# Design review: a minibinder for malonate decarboxylase holo-[acyl-carrier-protein] synthase

The target, from Burkholderia, possibly a single domain of the enzyme: LPALADVLAVAPDAWRATLRELDALGVRCGVRGRVFGSLAWQALTGERYLSASSDLDIVFPLPAAASLAALLDGLATLDARAPMRIDGELLRDDGAGVNWRELHARLPEVAVKTAIAVELMSADAFTGGAR

The starting binder, 83 residues long: SSSARKKKYAEKLENYLSFLVRVLQPERVPVVGEIVKANLRFKGISIEDFDEIAERVVEKAPEERRETAREILKAIKEVIEEQ

Folding the sequences together gives this model.
């Protein structure tokens, strides 16, 4: 997947400050963000895929437990002032992902997306499964 | 909602792939496959939906490109199915 830092040139001008801040947030938390939606396709092809209503589709590796709250809080802060909706997934080493909003909201169960299914489990089960 | 959202994203994926099979260099297939894999997983598109999308992409391709489109889509599917 294309790294956040590598897609700045093809991103809308209005998005670039947010993308830089997202990458910096990730670095502070020991992880690097990558894109997978319309921006990733735009970076791959050079063709325009983003629209005025496009989300930013991004994935972060699940950070170390000590950094998780900081990453989620930082995502919430950036999402509130961003020119687009930040649609972010936290990704375990086994490829399972959870939307950042569910973890930030501290829902009793989160929807874990795996290669074969979507499963409901607690946030602790999701994060503890990583390490 | 999730069904309508899934259909919207499936249509977007079909459009991306329809363009890509015309221009894709073979060495880019691993990168494309990883992007497709992420979109299937996080946008709720099944491998069966991908197969249907791929059939439509081939049908829409110029006749002289159809066999090449099939080969590209097969190679992408192989990346999707890797662990």
């Amino acid at each position: 997947l294309p790294a956040l830092a590598d897609v700045l040139a093809v991103a809308p001008d209005a998005w670039r400050a947010t993308l830089r801040e997202l990458d910096a947030l990730g670095v502070r938390c020991g992880v690097r963000g990558r894109v997978f939606g319309s921006l990733a396709w735009q970076a791959l092809t050079g063709e325009r895929y983003l629209s005025a209503s496009s989300d930013l589709d991004i994935v972060f590796p699940l950070p170390a437990a000590a950094s998780l709250a900081a990453l989620l809080d930082g995502l919430a802060t950036l999402d509130a002032r961003a020119p687009m909706r930040i649609d972010g997934e936290l990704l375990r080493d086994d490829g399972a992902g959870v939307n950042w909003r569910e973890l930030h909201a501290r829902l009793p169960e989160v929807a874990v997306k795996t290669a074969i299914a979507v499963e409901l489990m607690s946030a602790d089960a999701f994060t503890g499964g990583a390490r | 909602s999730s069904s309508a959202r899934k259909k919207k994203y499936a249509e977007k994926l079909e459009n991306y792939l329809s363009f890509l099979v015309r221009v894709l260099q073979p060495e880019r297939v691993p990168v494309v496959g990883e992007i497709v894999k992420a979109n299937l997983r996080f946008k709720g598109i099944s491998i069966e939906d991908f197969d249907e999308i791929a059939e439509r992409v081939v049908e829409k391709a110029p006749e002289e490109r159809r066999e090449t489109a099939r080969e590209i889509l097969k190679a992408i599917k192989e990346v999707i199915e890797e662990q």

The site combined a helical face of the target, carrying Ser38, Trp41 and Leu44, with strands bearing Asp57, Val59, Asp87, Glu89 and Leu91. Target Phe36, Glu47 and Tyr49 lay in adjoining loops. The binder approached with its first two helices, and all mutations below are in the binder. Nothing was tested at the bench: every structure and every effect on binding is a model's prediction.

## 1. Phe42→Met

Phe42, in binder helix 2, rested against target Phe36, Glu89 and Leu91. Predicted affinity fell with methionine, and the variant could not be placed reliably on the target. A flexible chain may be a poor substitute for a flat ring here, even though both are hydrophobic.

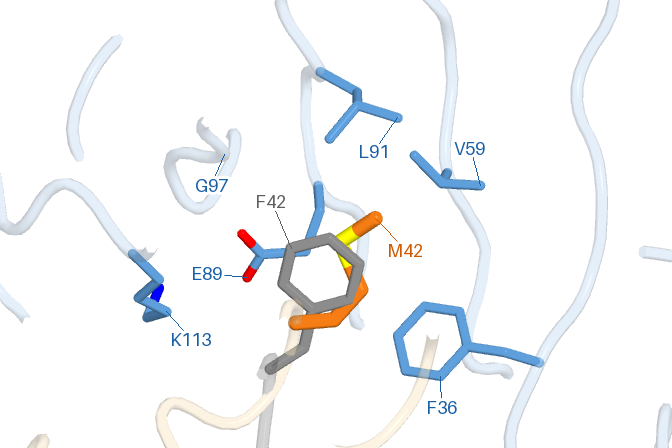
Phe42→Met near target Phe36, Glu89 and Leu91, with the old side chain gray, the new one orange and target residues blue. Here and below, any dashes link polar atoms that lie close in one sampled model; the description keeps to bonds found in a majority of the models.

## 2. Phe42→Asn

The same ring was exchanged for a small polar amide. The binder ended up binding worse in the prediction, again with an uncertain placement. Asparagine probably covered too little of the nonpolar surface of target Phe36 and Leu91.

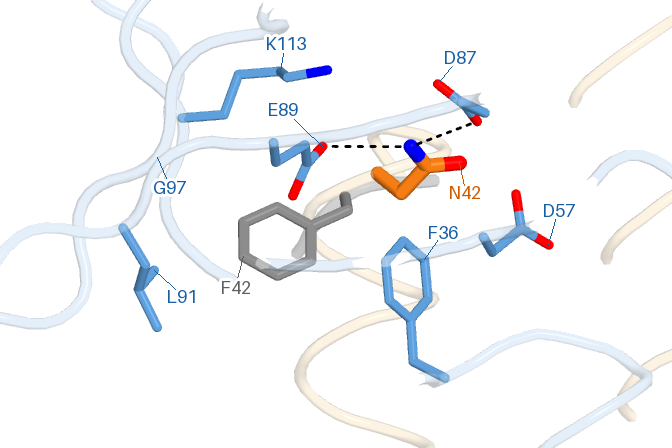
Phe42→Asn near target Phe36, Glu89 and Leu91.

## 3. Val32→Tyr and Phe42→Leu

This variant altered both Phe42 and Val32, a helix 2 residue touching target Trp41 and Leu44. It was predicted to bind far less strongly than the starting design, and no dependable complex emerged. Crowding by tyrosine or loss of the ring at 42 could each have been responsible.

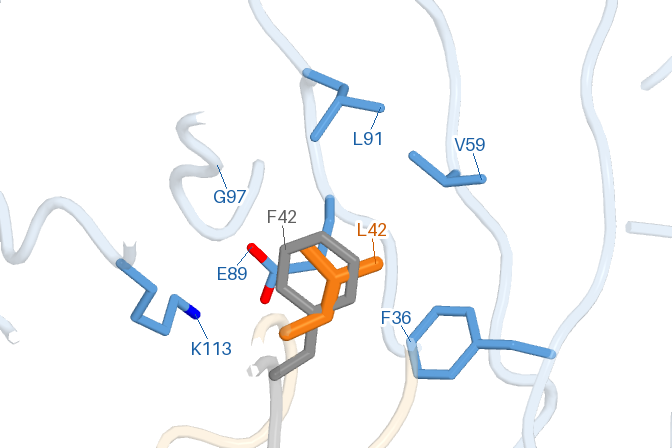
Phe42→Leu near target Phe36, Val59 and Leu91.

## 4. Tyr16→His, Arg28→Met, Val32→Ile and Lys43→Glu

Tyr16, in helix 1, hydrogen-bonded to target Ser38 and lay against Trp41 and Tyr49. In helix 2, Arg28 touched target Leu44, Val32 touched Trp41 and Leu44, and Lys43 formed salt bridges with Asp57 and Asp87. With these mutations, modelled binding weakened and the binding mode became unclear. Glutamate facing the target's aspartates was a plausible cause, though it was not tested separately.

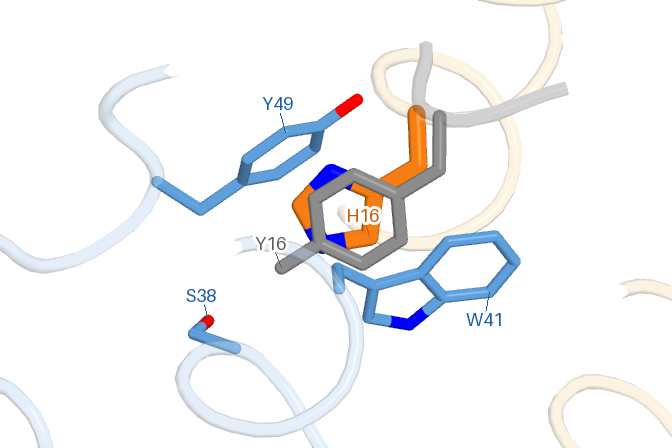
Tyr16→His near target Ser38, Trp41 and Tyr49.

## 5. Arg28→Phe and Arg41→Ser

Arg28 lay against target Leu44. Arg41, in helix 2, hydrogen-bonded to the backbone of target Gly95 and ran along Lys113, Thr114 and Ala115. The computed verdict was a large loss, without a trustworthy placement. Serine likely lacked the reach of arginine, but the new ring at 28 may also have interfered.

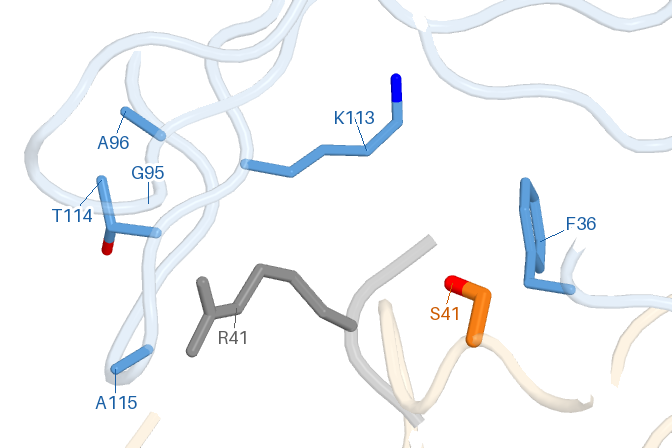
Arg41→Ser near target Gly95, Lys113 and Thr114, with the variant laid onto the earlier design's pose.

## 6. Tyr16→Phe and Phe42→Tyr

A hydroxyl was removed from binder position 16, where it could bond to target Ser38, and added at 42, beside target Phe36 and Leu91. Predicted affinity was essentially unchanged, and the starting design was retained.

Phe16 lost the hydrogen bond but reached target Leu44 and Thr45. Tyr42 kept the old ring's contacts, added target Val59 and bonded to the Gly95 backbone, while contacts around target Trp41 were reshuffled. Both swaps may have been tolerated, or their effects may have cancelled.

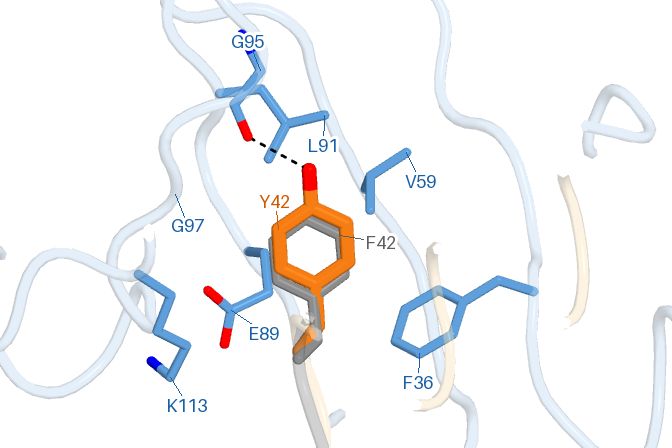
Phe42→Tyr near target Phe36, Val59, Leu91 and Gly95.

## 7. Ala38→Trp and Phe42→Pro

Binder Ala38 sat against target Leu1 and Phe36, a helical turn from Phe42. With both replaced, the binder was expected to bind far worse, and its position on the target was unresolved. Proline tends to break helices and tryptophan needs much more room than alanine, so either was suspect.

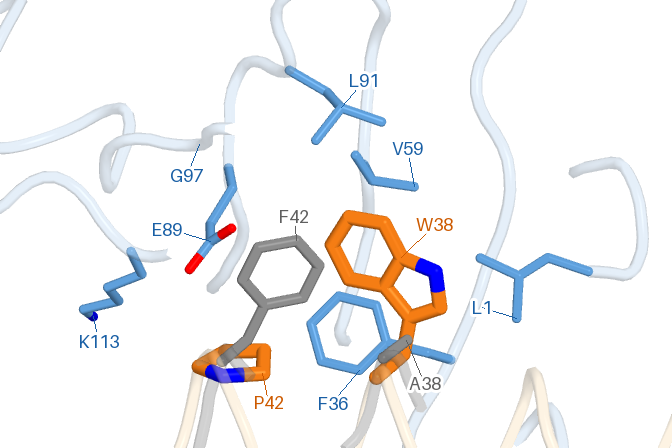
Ala38→Trp and Phe42→Pro near target Leu1, Phe36 and Leu91.

## 8. Arg28→Lys and Val32→Ala

Both original residues touched target Leu44, and Val32 also met Trp41. The variant was predicted to bind more strongly than the starting design and became the best design so far.

Lys28 maintained the Leu44 contact, whereas Ala32 only grazed its neighbours. Less bulk may have let helix 2 settle more comfortably, but the contacts offered no clear explanation and neither mutation was isolated.

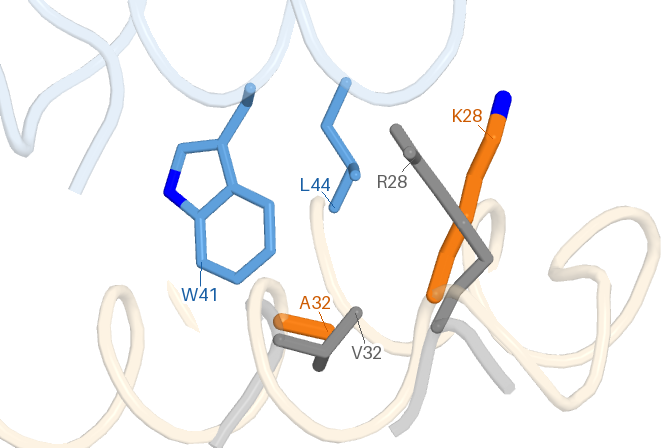
Arg28→Lys and Val32→Ala near target Trp41 and Leu44.

## 9. Leu20→Thr

Leu20, in helix 1, leaned on target Trp41. With threonine, modelled binding strengthened greatly, and the mutation was carried forward.

Thr20 still touched Trp41 and added a hydrogen bond to target Tyr49. Binder Leu17 and Ala32 now engaged Trp41 too, and Val23 reached target Glu47, although Tyr16 lost its bond to Ser38. A smaller side chain with a hydroxyl probably satisfied the tyrosine while letting the helices close around the tryptophan.

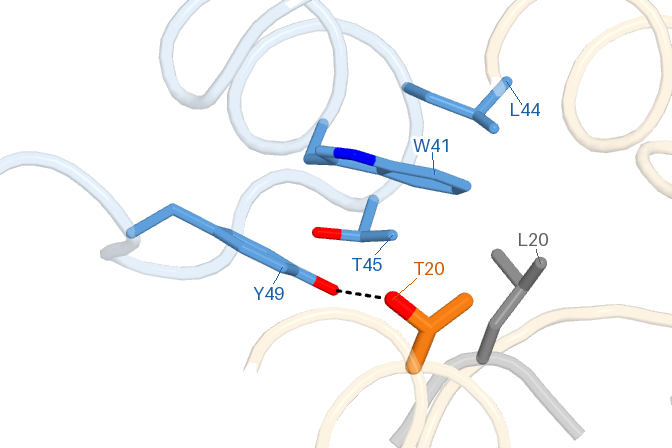
Leu20→Thr near target Trp41 and Tyr49.

## 10. Tyr16→Glu and Arg41→Met

Tyr16 now touched target Ser38, Trp41 and Tyr49, while Arg41 bonded to the Gly95 backbone and touched Thr114 and Ala115. The predicted effect was roughly neutral, and the pair was not adopted at this step.

Glu16 hydrogen-bonded to target Ser38 and Trp41, and binder Lys12 gained a salt bridge with Asp57. Met41 lay along target Ala96, Lys113 and Thr114 without the backbone bond, and binder Ile35 left target Leu1 and Pro2. The gains and losses apparently balanced.

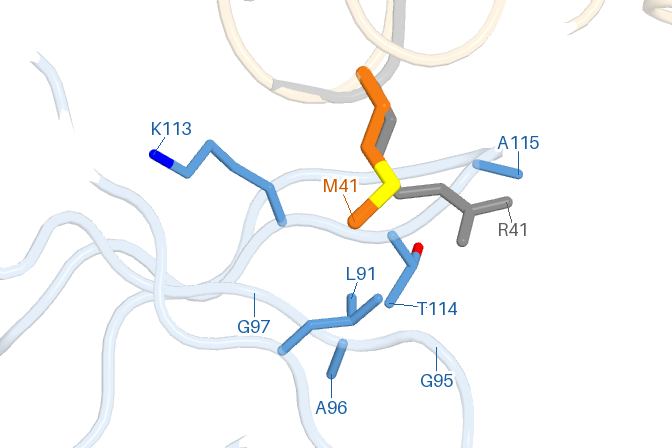
Arg41→Met near target Gly95, Ala96, Lys113 and Thr114.

## 11. Tyr16→Glu, Phe19→Ile, Glu27→Ser and Arg41→Met

The previous pair was combined with mutations at Phe19, which touched target Glu47 and Tyr49 from helix 1, and Glu27, a helix 2 residue with no lasting target contact. Predicted affinity improved, and all four were kept.

The contacts from variant 10 largely recurred, and Glu16 also bonded to the backbone of target Ser38. Ile19 kept the same partners, and Ser27 stayed clear of the target. The comparison pointed to Ile19, Ser27 or both, at least alongside the other pair, perhaps through a subtle shift in helix packing.

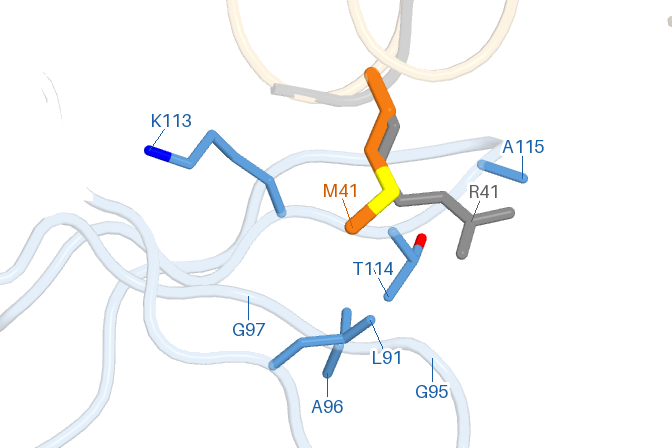
Arg41→Met near target Ala96, Lys113 and Thr114.

## 12. Lys43→Met

Lys43 touched target Phe36 and paired with Asp57 and Asp87. With methionine, the binder ended up binding worse in the model. Met43 preserved the Phe36 contact but could form no salt bridges. Because the side chains are similar in size, this single mutation suggested that the positive charge mattered.

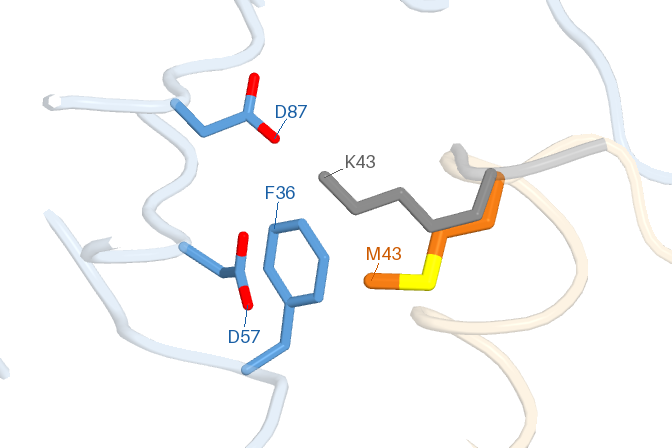
Lys43→Met near target Phe36, Asp57 and Asp87.

## 13. Glu16→Asp

Glu16 hydrogen-bonded to target Trp41 and to both the side chain and backbone of Ser38. The variant was predicted to bind about as strongly as the best design so far, which kept its glutamate.

Asp16 held only the bond to the Ser38 side chain but still touched Trp41 and Tyr49, and binder Lys12 gained a bond to Ser38. The full glutamate network therefore seemed dispensable.

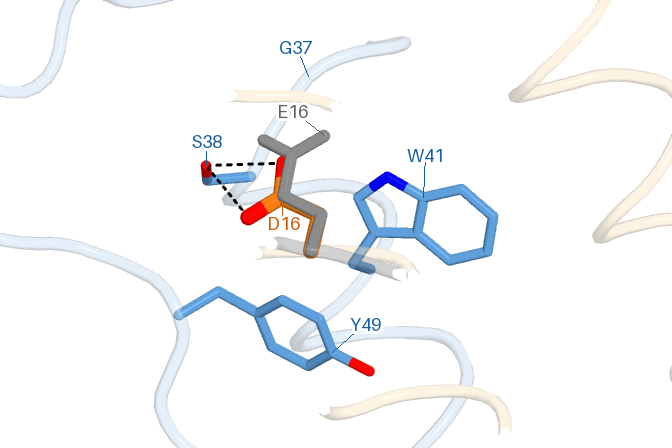
Glu16→Asp near target Ser38, Trp41 and Tyr49.

## 14. Lys12→Arg, Lys28→Tyr, Val36→Ser and Phe42→Lys

Lys12, in helix 1, paired with target Asp57, and Lys28 touched Leu44 and bonded to its backbone. Binder Val36 met target Trp41, while Phe42 covered Phe36, Val59, Glu89 and Leu91. Together, the mutations weakened predicted binding sharply.

Arg12 lost the salt bridge, Tyr28 lost the backbone bond, and Ser36 hardly reached Trp41. Lys42 gave up Val59 and Leu91, as might be expected of a charged group on a hydrophobic patch. No single loss could be blamed.

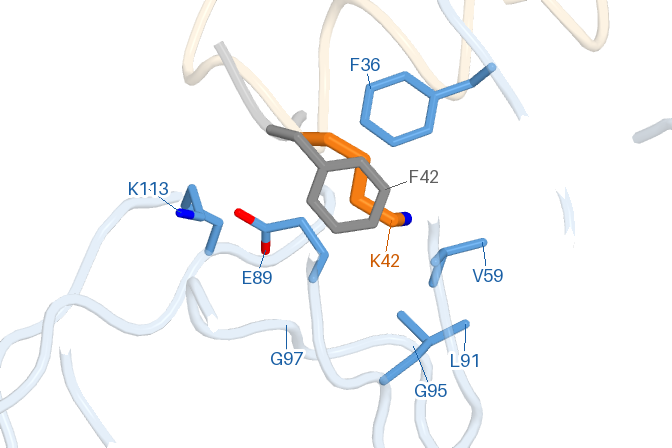
Phe42→Lys near target Phe36, Val59, Glu89 and Leu91.

## 15. Glu16→Asn, Leu24→Phe, Ile35→Phe and Phe42→Leu

Besides Glu16 and Phe42, this variant changed Leu24, a loop residue touching target Leu44, and Ile35, which met Ala40, Trp41 and Leu44 from helix 2. The computed verdict was a large loss.

Asn16 retained the Ser38 side-chain bond, Phe24 disengaged from the target, and Leu42 no longer reached Leu91. Phe35 extended to target Leu1 and Pro2. Those added contacts did not rescue the variant, possibly because the larger rings disturbed the fit around Leu44.

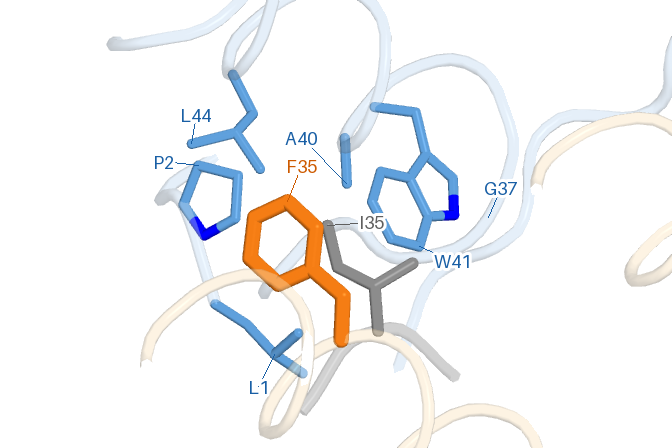
Ile35→Phe near target Leu1, Pro2, Trp41 and Leu44.

## 16. Lys12→Arg, Thr20→Ser, Glu34→Lys and Lys43→Ser

Lys12 and Lys43 held the target's aspartates, Thr20 bonded to Tyr49, and Glu34, in helix 2, bonded to the backbone of target Leu1. Predicted affinity was reduced.

Arg12 kept the Asp57 salt bridge this time, and Ser20 kept threonine's contacts. Lys34 only brushed Leu1, and Ser43 made no stable contact. Losing the charge at 43 was a likely contributor, consistent with variant 12.

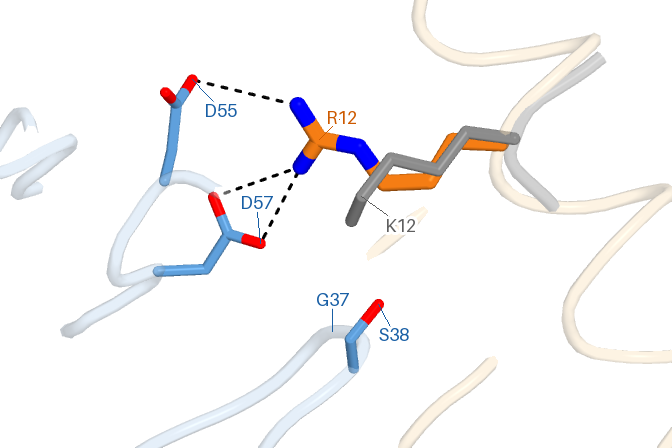
Lys12→Arg near target Ser38, Asp55 and Asp57.

## 17. Thr20→Leu and Ala32→Val

Thr20 and Ala32 both touched target Trp41, with Thr20 also bonding to Tyr49. With the starting residues restored, the binder was predicted to bind far worse.

The Tyr49 bond disappeared. Val32 regained target Leu44, but binder Leu17 lost Trp41, Leu24 lost Leu44, and Glu16 lost its bond to the Ser38 backbone. The extra bulk probably held the helices away, in agreement with variants 8 and 9.

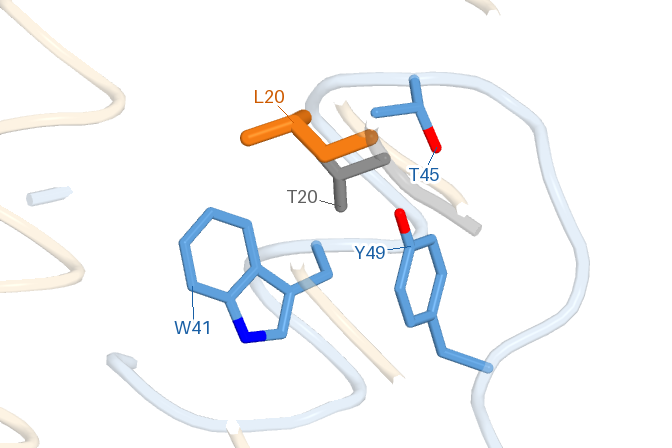
Thr20→Leu near target Trp41, Thr45 and Tyr49.

## The final design

The best design overall was variant 11: SSSARKKKYAEKLENELSITVRVLQPSKVPVAGEIVKANLMFKGISIEDFDEIAERVVEKAPEERRETAREILKAIKEVIEEQ

It carried Tyr16→Glu, Phe19→Ile, Leu20→Thr, Glu27→Ser, Arg28→Lys, Val32→Ala and Arg41→Met. Its interface was modelled with confidence, and its predicted binding was far better than that of the starting design.

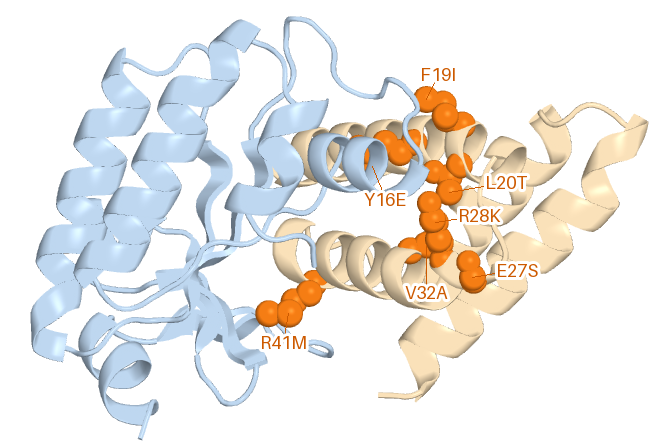
The whole final complex, with the target pale blue, the binder pale orange and side chains that differ from the start as orange spheres.

## What this target wants from a binder

The predictions favored compact side chains around target Trp41 and Leu44. Threonine at binder position 20, bonding to target Tyr49, gave the clearest single gain. Alanine at 32 and lysine at 28 helped as a pair, while binder Leu17, Leu24, Val31, Ile35 and Val36 completed the hydrophobic surround.

Across the site, the predictions favored an aromatic ring at binder position 42, against target Phe36 and Leu91, and a positive charge at 43, facing Asp57 and Asp87. Binder Lys12 also paired with Asp57, though its contribution was never isolated. Position 16 appeared more forgiving, accepting aromatic or acidic residues, and the long side chains of arginine and methionine both served at 41.

The predictions argued against losing the ring at 42, removing the charge at 43, or restoring bulk at 20 and 32. New large rings at 24, 28, 32, 35 or 38 also warrant caution, although each appeared only alongside other mutations.